# Fitting a nanobody to bacterial ribonuclease P protein

This site on the protein component of bacterial ribonuclease P mixes positively charged side chains with aromatic and aliphatic ones. A binder faces the problem of covering greasy surface without stranding nearby charges away from water.

Target sequence: MLPKENRLQSRDFKIVYKQGKKYRGKYGMLIVTRNNTEQESRIGFVVSKKIGNAVMRHRMTRILREICRDIFKNREKEKGFKCIYVAFEYCNSSLVLRDELSKHFKNAFRDFKKS

Starting nanobody: EVQLVESGGGLVQPGGSLRLSCAASGFTDDVFFYSWVRQAPGKGLEWVATIEGNNDDTDYVDSVQGRFTISRDNAKKSLYLQMNSLRAEDTAVYYCAREYLDFDNGPEYSFKRGQGTLVTVSS

Predicted starting complex, target first:
Amino acid sequence: MLPKENRLQSRDFKIVYKQGKKYRGKYGMLIVTRNNTEQESRIGFVVSKKIGNAVMRHRMTRILREICRDIFKNREKEKGFKCIYVAFEYCNSSLVLRDELSKHFKNAFRDFKKS
Amino acid sequence: EVQLVESGGGLVQPGGSLRLSCAASGFTDDVFFYSWVRQAPGKGLEWVATIEGNNDDTDYVDSVQGRFTISRDNAKKSLYLQMNSLRAEDTAVYYCAREYLDFDNGPEYSFKRGQGTLVTVSS
């Protein structure tokens, strides 16, 4: 379960969408902004209805939340990120999704250190 | 509603080139990506190339990297795909697409594409 402090608030979705840098993968894309005034990193999920039925969407969302909880816990010094993950192709493999997301976050953390 | 119309497809020999065009009504800077995707006979859609709506950054599937170039012209409201060194495996219907989040019914991924243009690579 993703802790409440790591959940993107509804009012921030549109801002992150409009301003974020995008990292596209096979199963989805990560959209990233950084607000240097915030102590926590946050993520929200948009899971496309095209992925499948409600069971499939819930399963993928649960895996994604678990992966992102681990990433934020292991990267506590990476503060102030606000993110959306948009899932548009089904994957039920935690290893595959973790690999994709870890690469996206590694690139995002590198890109935002340059600013 | 946004309409996307692809053109420029045809029959070409391996090693040849084609340039695809896409006319987009409502071509604006407020979308995530403009993309080319393709569907080979009997297969699902494959993402090919993307250009970001607000900074012109591009990305390509590995199999076309170095051979295909996506570009756009905001004044002409057009998206292009230059395809060089074509191979038989590139045979597909090619679609241009607009990708964005639709906030009208809560955040939902939206993928809108045209009717497509056929590219056949055959000797």

All structures here are predicted, and effects on binding are computed from them rather than measured. Numbering runs sequentially along each chain, not by an antibody scheme. Every mutation is in the binder, and each design is built on and compared with the reference, the best design so far.

## The CDR1 and CDR3 side chains

Binder F32 rests on target Y17 and K22, and binder F33 on target K22 and M29. Is predicted binding lower or higher after F32W/F33D? Lower. The model cannot place this design reliably. Extra bulk at 32 or a charge replacing the ring at 33 could be responsible.

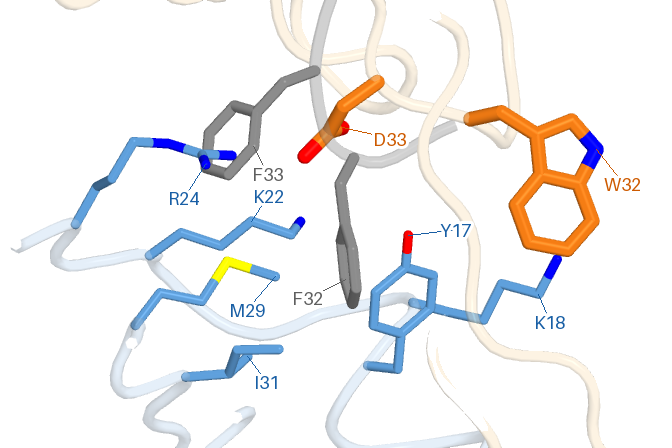
F32W/F33D near target Y17, K22 and M29, with old side chains gray, new ones orange and target residues blue. The close-ups each come from a single predicted structure, whose polar contacts are dashed; some don't hold up in repeat predictions, and the text doesn't count them.

Binder L101 lies against target Y17, V46 and V86, with a backbone hydrogen bond to Y17, while binder Y109 covers target S48, V86 and F88. Would L101D/Y109I count as affinity-maturing? No, it erodes predicted affinity. No dependable pose emerges, perhaps because the pair covers this nonpolar surface poorly.

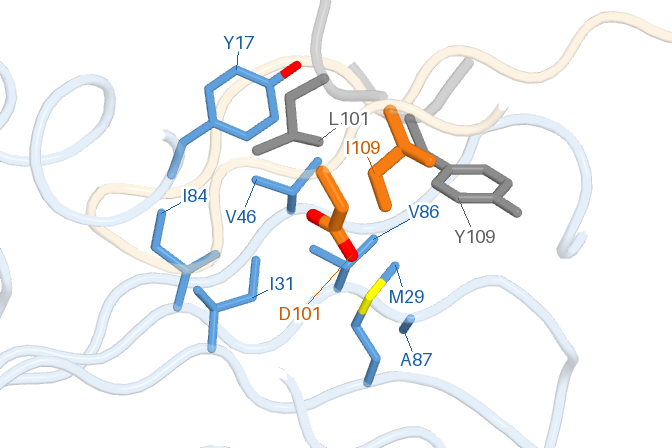
L101D/Y109I laid onto the reference pose, near target Y17, V46 and V86.

Binder E108 leans on target K49, and binder F111 grazes target K50. Does E108F/F111Q improve or worsen binding? It worsens it in the prediction. The new contacts are uncertain, and neither mutation can be blamed separately.

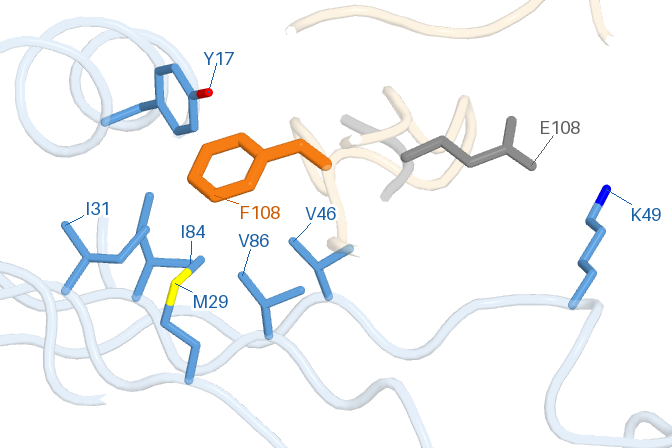
E108F, with target residues including V46 and K49.

F32A removes the binder ring that meets target Y17 and K22: keep or toss? Keep; predicted binding improves greatly, and this becomes the reference. A32 only brushes target Y17, but binder E52 gains a salt bridge to target K22. The ring may have obstructed that pairing.

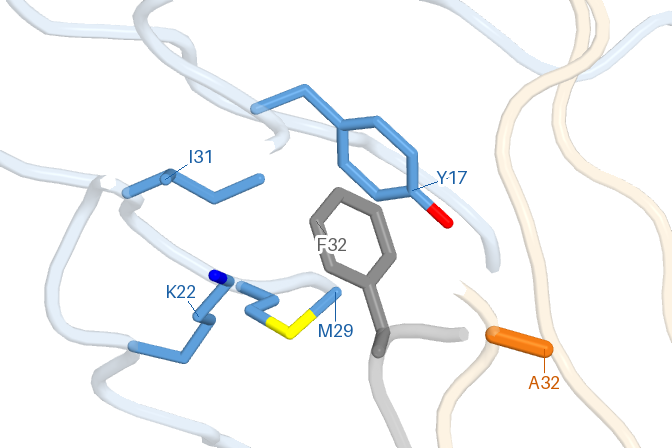
F32A beside target Y17, K22, M29 and I31.

Binder F103 sits against F13, K14 and Y17 on a target helix, and binder Y109 against target S48, V86 and F88. Can I order F103R/Y109T without worrying about losing binding? No, predicted binding drops sharply. The pose is unresolved, plausibly because two aromatic contacts disappear together.

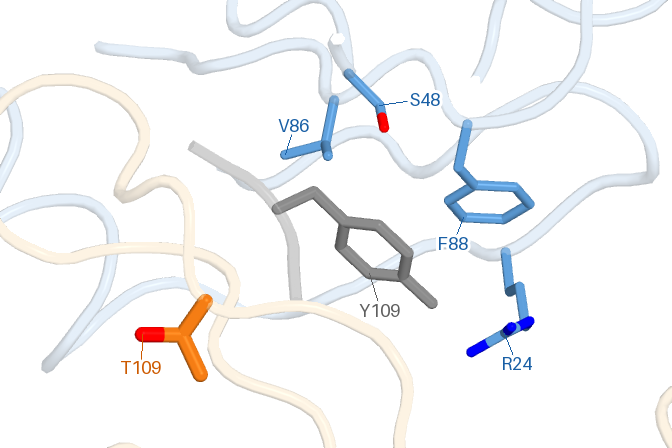
Y109T laid onto the reference pose, near target S48, V86 and F88.

Which way does binding move with F103I/E108W, which replaces that helix-facing ring and the glutamate beside target K49? Steeply downward, by the prediction. Binder I103 retains target F13 and K14 but loses Y17, while binder W108 still meets target K49. A new salt bridge from binder D104 to target K14 apparently cannot offset the loss of the ring, the acid or both.

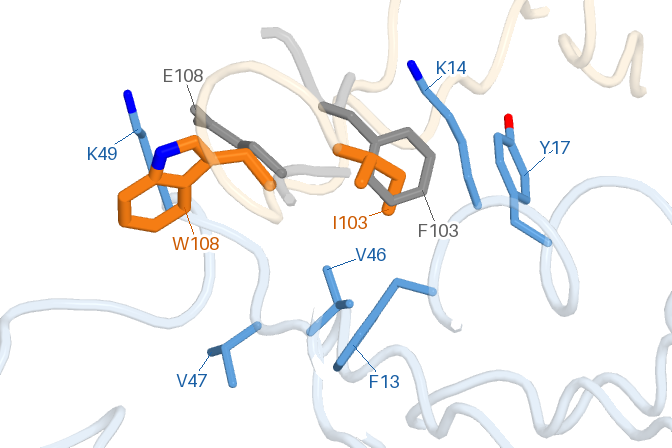
F103I/E108W with target F13, K14, Y17 and K49.

Binder S35 lightly touches target R24, and binder E108 adjoins target K49. Is modelled binding lower or higher after S35Y/E108Y? Much lower. The complex has no trustworthy arrangement, so crowding at 35 and lost charge at 108 are only possible explanations.

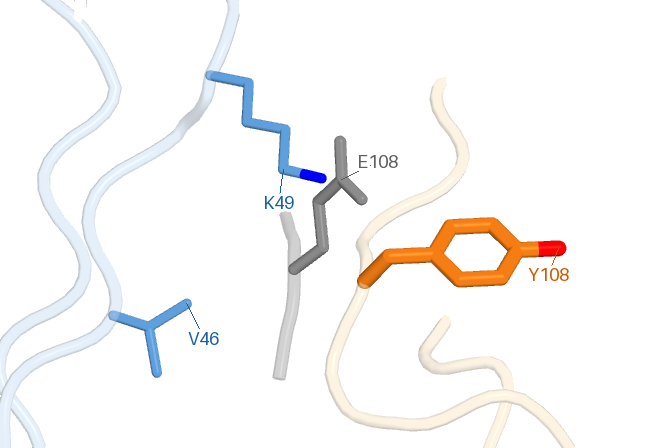
E108Y laid onto the reference pose, near target V46 and K49.

Binder F111 makes only glancing contact with target K50. Would F111H mature affinity? No, it severely erodes predicted affinity. The binder's placement becomes uncertain, which so slight a contact does not explain.

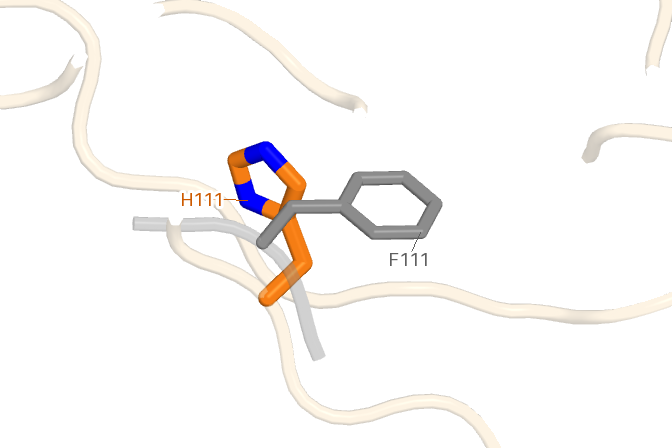
F111H laid onto the reference pose, with no target residue close enough to draw.

## CDR1 and CDR2 along the target's helix and strands

Binder V31 contacts target Y17 and K18, with a backbone hydrogen bond to Y17, and binder F33 now contacts target Y17, K22 and M29. Does V31F/F33W improve or worsen binding? It improves predicted binding, and both mutations join the reference. The partners and hydrogen bond persist. Larger side chains may cover the same surface more fully, though their separate contributions are unknown.

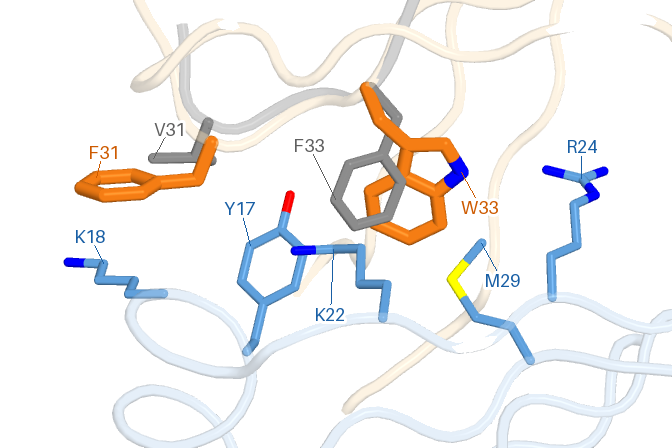
V31F/F33W against target Y17, K18, K22 and M29.

Binder E52 lies against target K22 and forms a salt bridge with it, while binder D59 skims target R24. E52D/D59T: keep or toss? Keep; modelled binding improves, making this the reference. Binder D52 preserves the bridge, T59 settles against target R24, and binder D57 gains a salt bridge to target K21. Together, the mutations may seat CDR2 better along this basic strand.

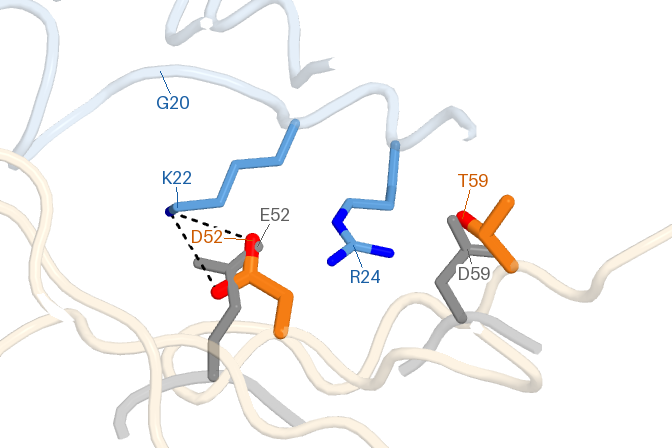
E52D/D59T beside target G20, K22 and R24.

## The helix face and its surroundings

Can I order F103L, replacing the binder ring against target F13, K14 and Y17, without risking binding? No, binding is expected to drop. Binder L103 reaches the same residues, and binder D104 gains a salt bridge to target K14. A flat aromatic face probably fits this helix better than a branched side chain.

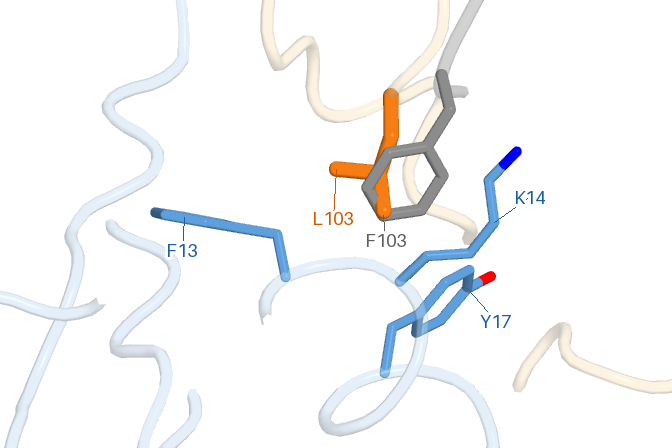
F103L against target F13, K14 and Y17.

Binder S35 just reaches target R24, and binder N54 hydrogen-bonds to the backbone of target K18. Which way does S35Q/N54Q move predicted binding? Sharply downward. Both glutamines retain those interactions, so the contacts leave the loss unexplained.

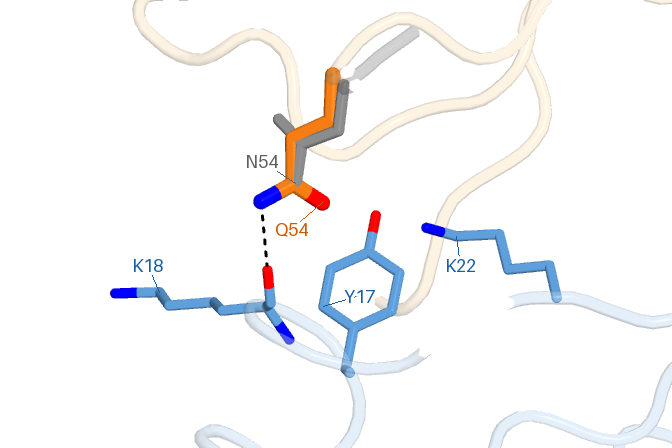
N54Q near target Y17, K18 and K22.

Binder D30 has no consistent partner on the target. Is computed binding lower or higher after D30N? Neither; it is essentially the same, and the reference keeps D30. Asparagine also finds no lasting contact, which probably explains the indifference.

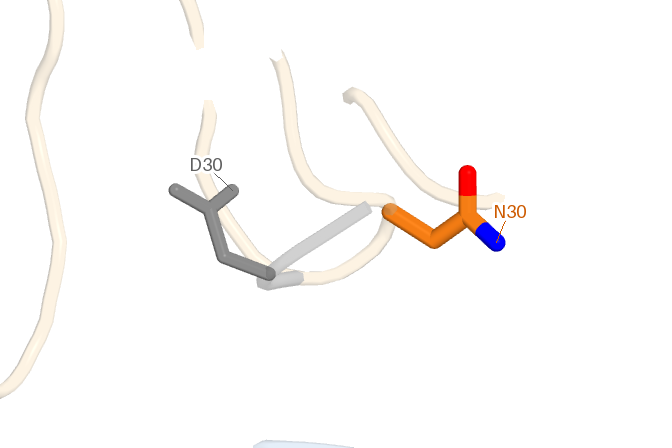
D30N with the old binder laid onto the new pose, and no target residue close enough to draw.

## CDR3 across the target's strands

Binder E99 forms a salt bridge with target R24. Would E99T be affinity-maturing? No, predicted affinity falls a long way. The model finds no convincing pose. Threonine lacks glutamate's charge and reach, suggesting that the bridge helps anchor the binder.

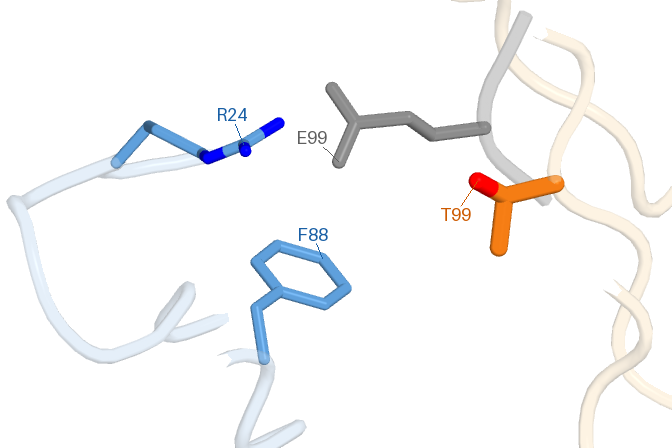
E99T near target R24 and F88.

Binder Y100 brushes target Y17, while binder Y109 now spans target S48, K50, V86 and F88. Does Y100R/Y109S improve or worsen binding? It greatly worsens predicted binding. The new geometry is unreliable. Losing the broad contact at 109 could matter, as could adding positive charge near a basic target.

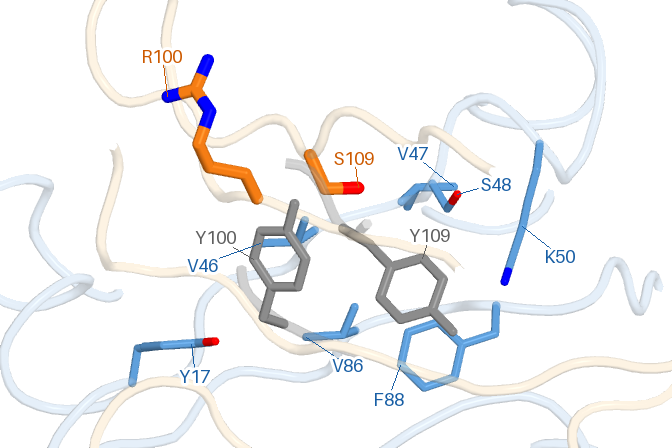
Y100R/Y109S with target Y17, S48, K50, V86 and F88.

Binder L101 still nestles among target Y17, V46 and V86, its backbone bonded to Y17. L101D alone: keep or toss? Toss; computed binding is far worse. No clear pose remains, probably because this nonpolar patch cannot repay the cost of stripping water from a carboxylate.

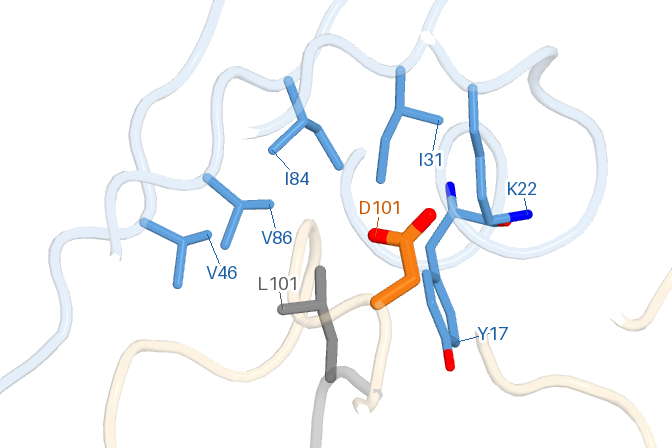
L101D laid onto the reference pose, near target Y17, V46 and V86.

## The whole interface

The best design of the series carries V31F/F32A/F33W/E52D/D59T. Its predicted binding is far better than that of the start, and its interface is modelled with confidence.

Final sequence: EVQLVESGGGLVQPGGSLRLSCAASGFTDDFAWYSWVRQAPGKGLEWVATIDGNNDDTTYVDSVQGRFTISRDNAKKSLYLQMNSLRAEDTAVYYCAREYLDFDNGPEYSFKRGQGTLVTVSS

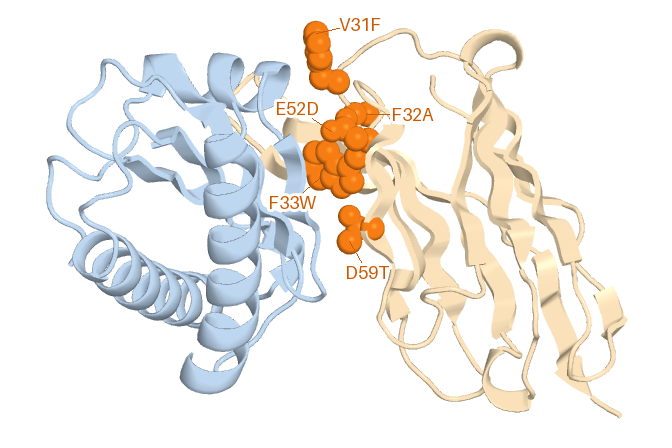
The final complex, with the target pale blue, the binder pale orange and side chains that differ from the start as orange spheres.

The predictions favor nonpolar contacts from CDR3: leucine at binder 101 against target Y17, V46 and V86, and phenylalanine at binder 103 against the helix. Binder P107 and Y109 extend this surface, although P107 is never varied and Y109 changes only alongside other mutations.

They also favor acids facing the target's positive charges. Binder D52, D57, E99 and E108 pair with target K22, K21, R24 and K49, respectively, with the clearest evidence for E99. In CDR1, the preferred pattern is a small alanine at 32 between aromatic F31 and W33. Those two rings are supported as a pair, as are D52 and T59 in CDR2.

The modelled losses argue against bulk at binder 32, an acid at 101, aliphatic replacements at 103 and removal of the charge at 99. Binder F111 is also worth retaining, since a residue that hardly meets the target can still matter to predicted binding.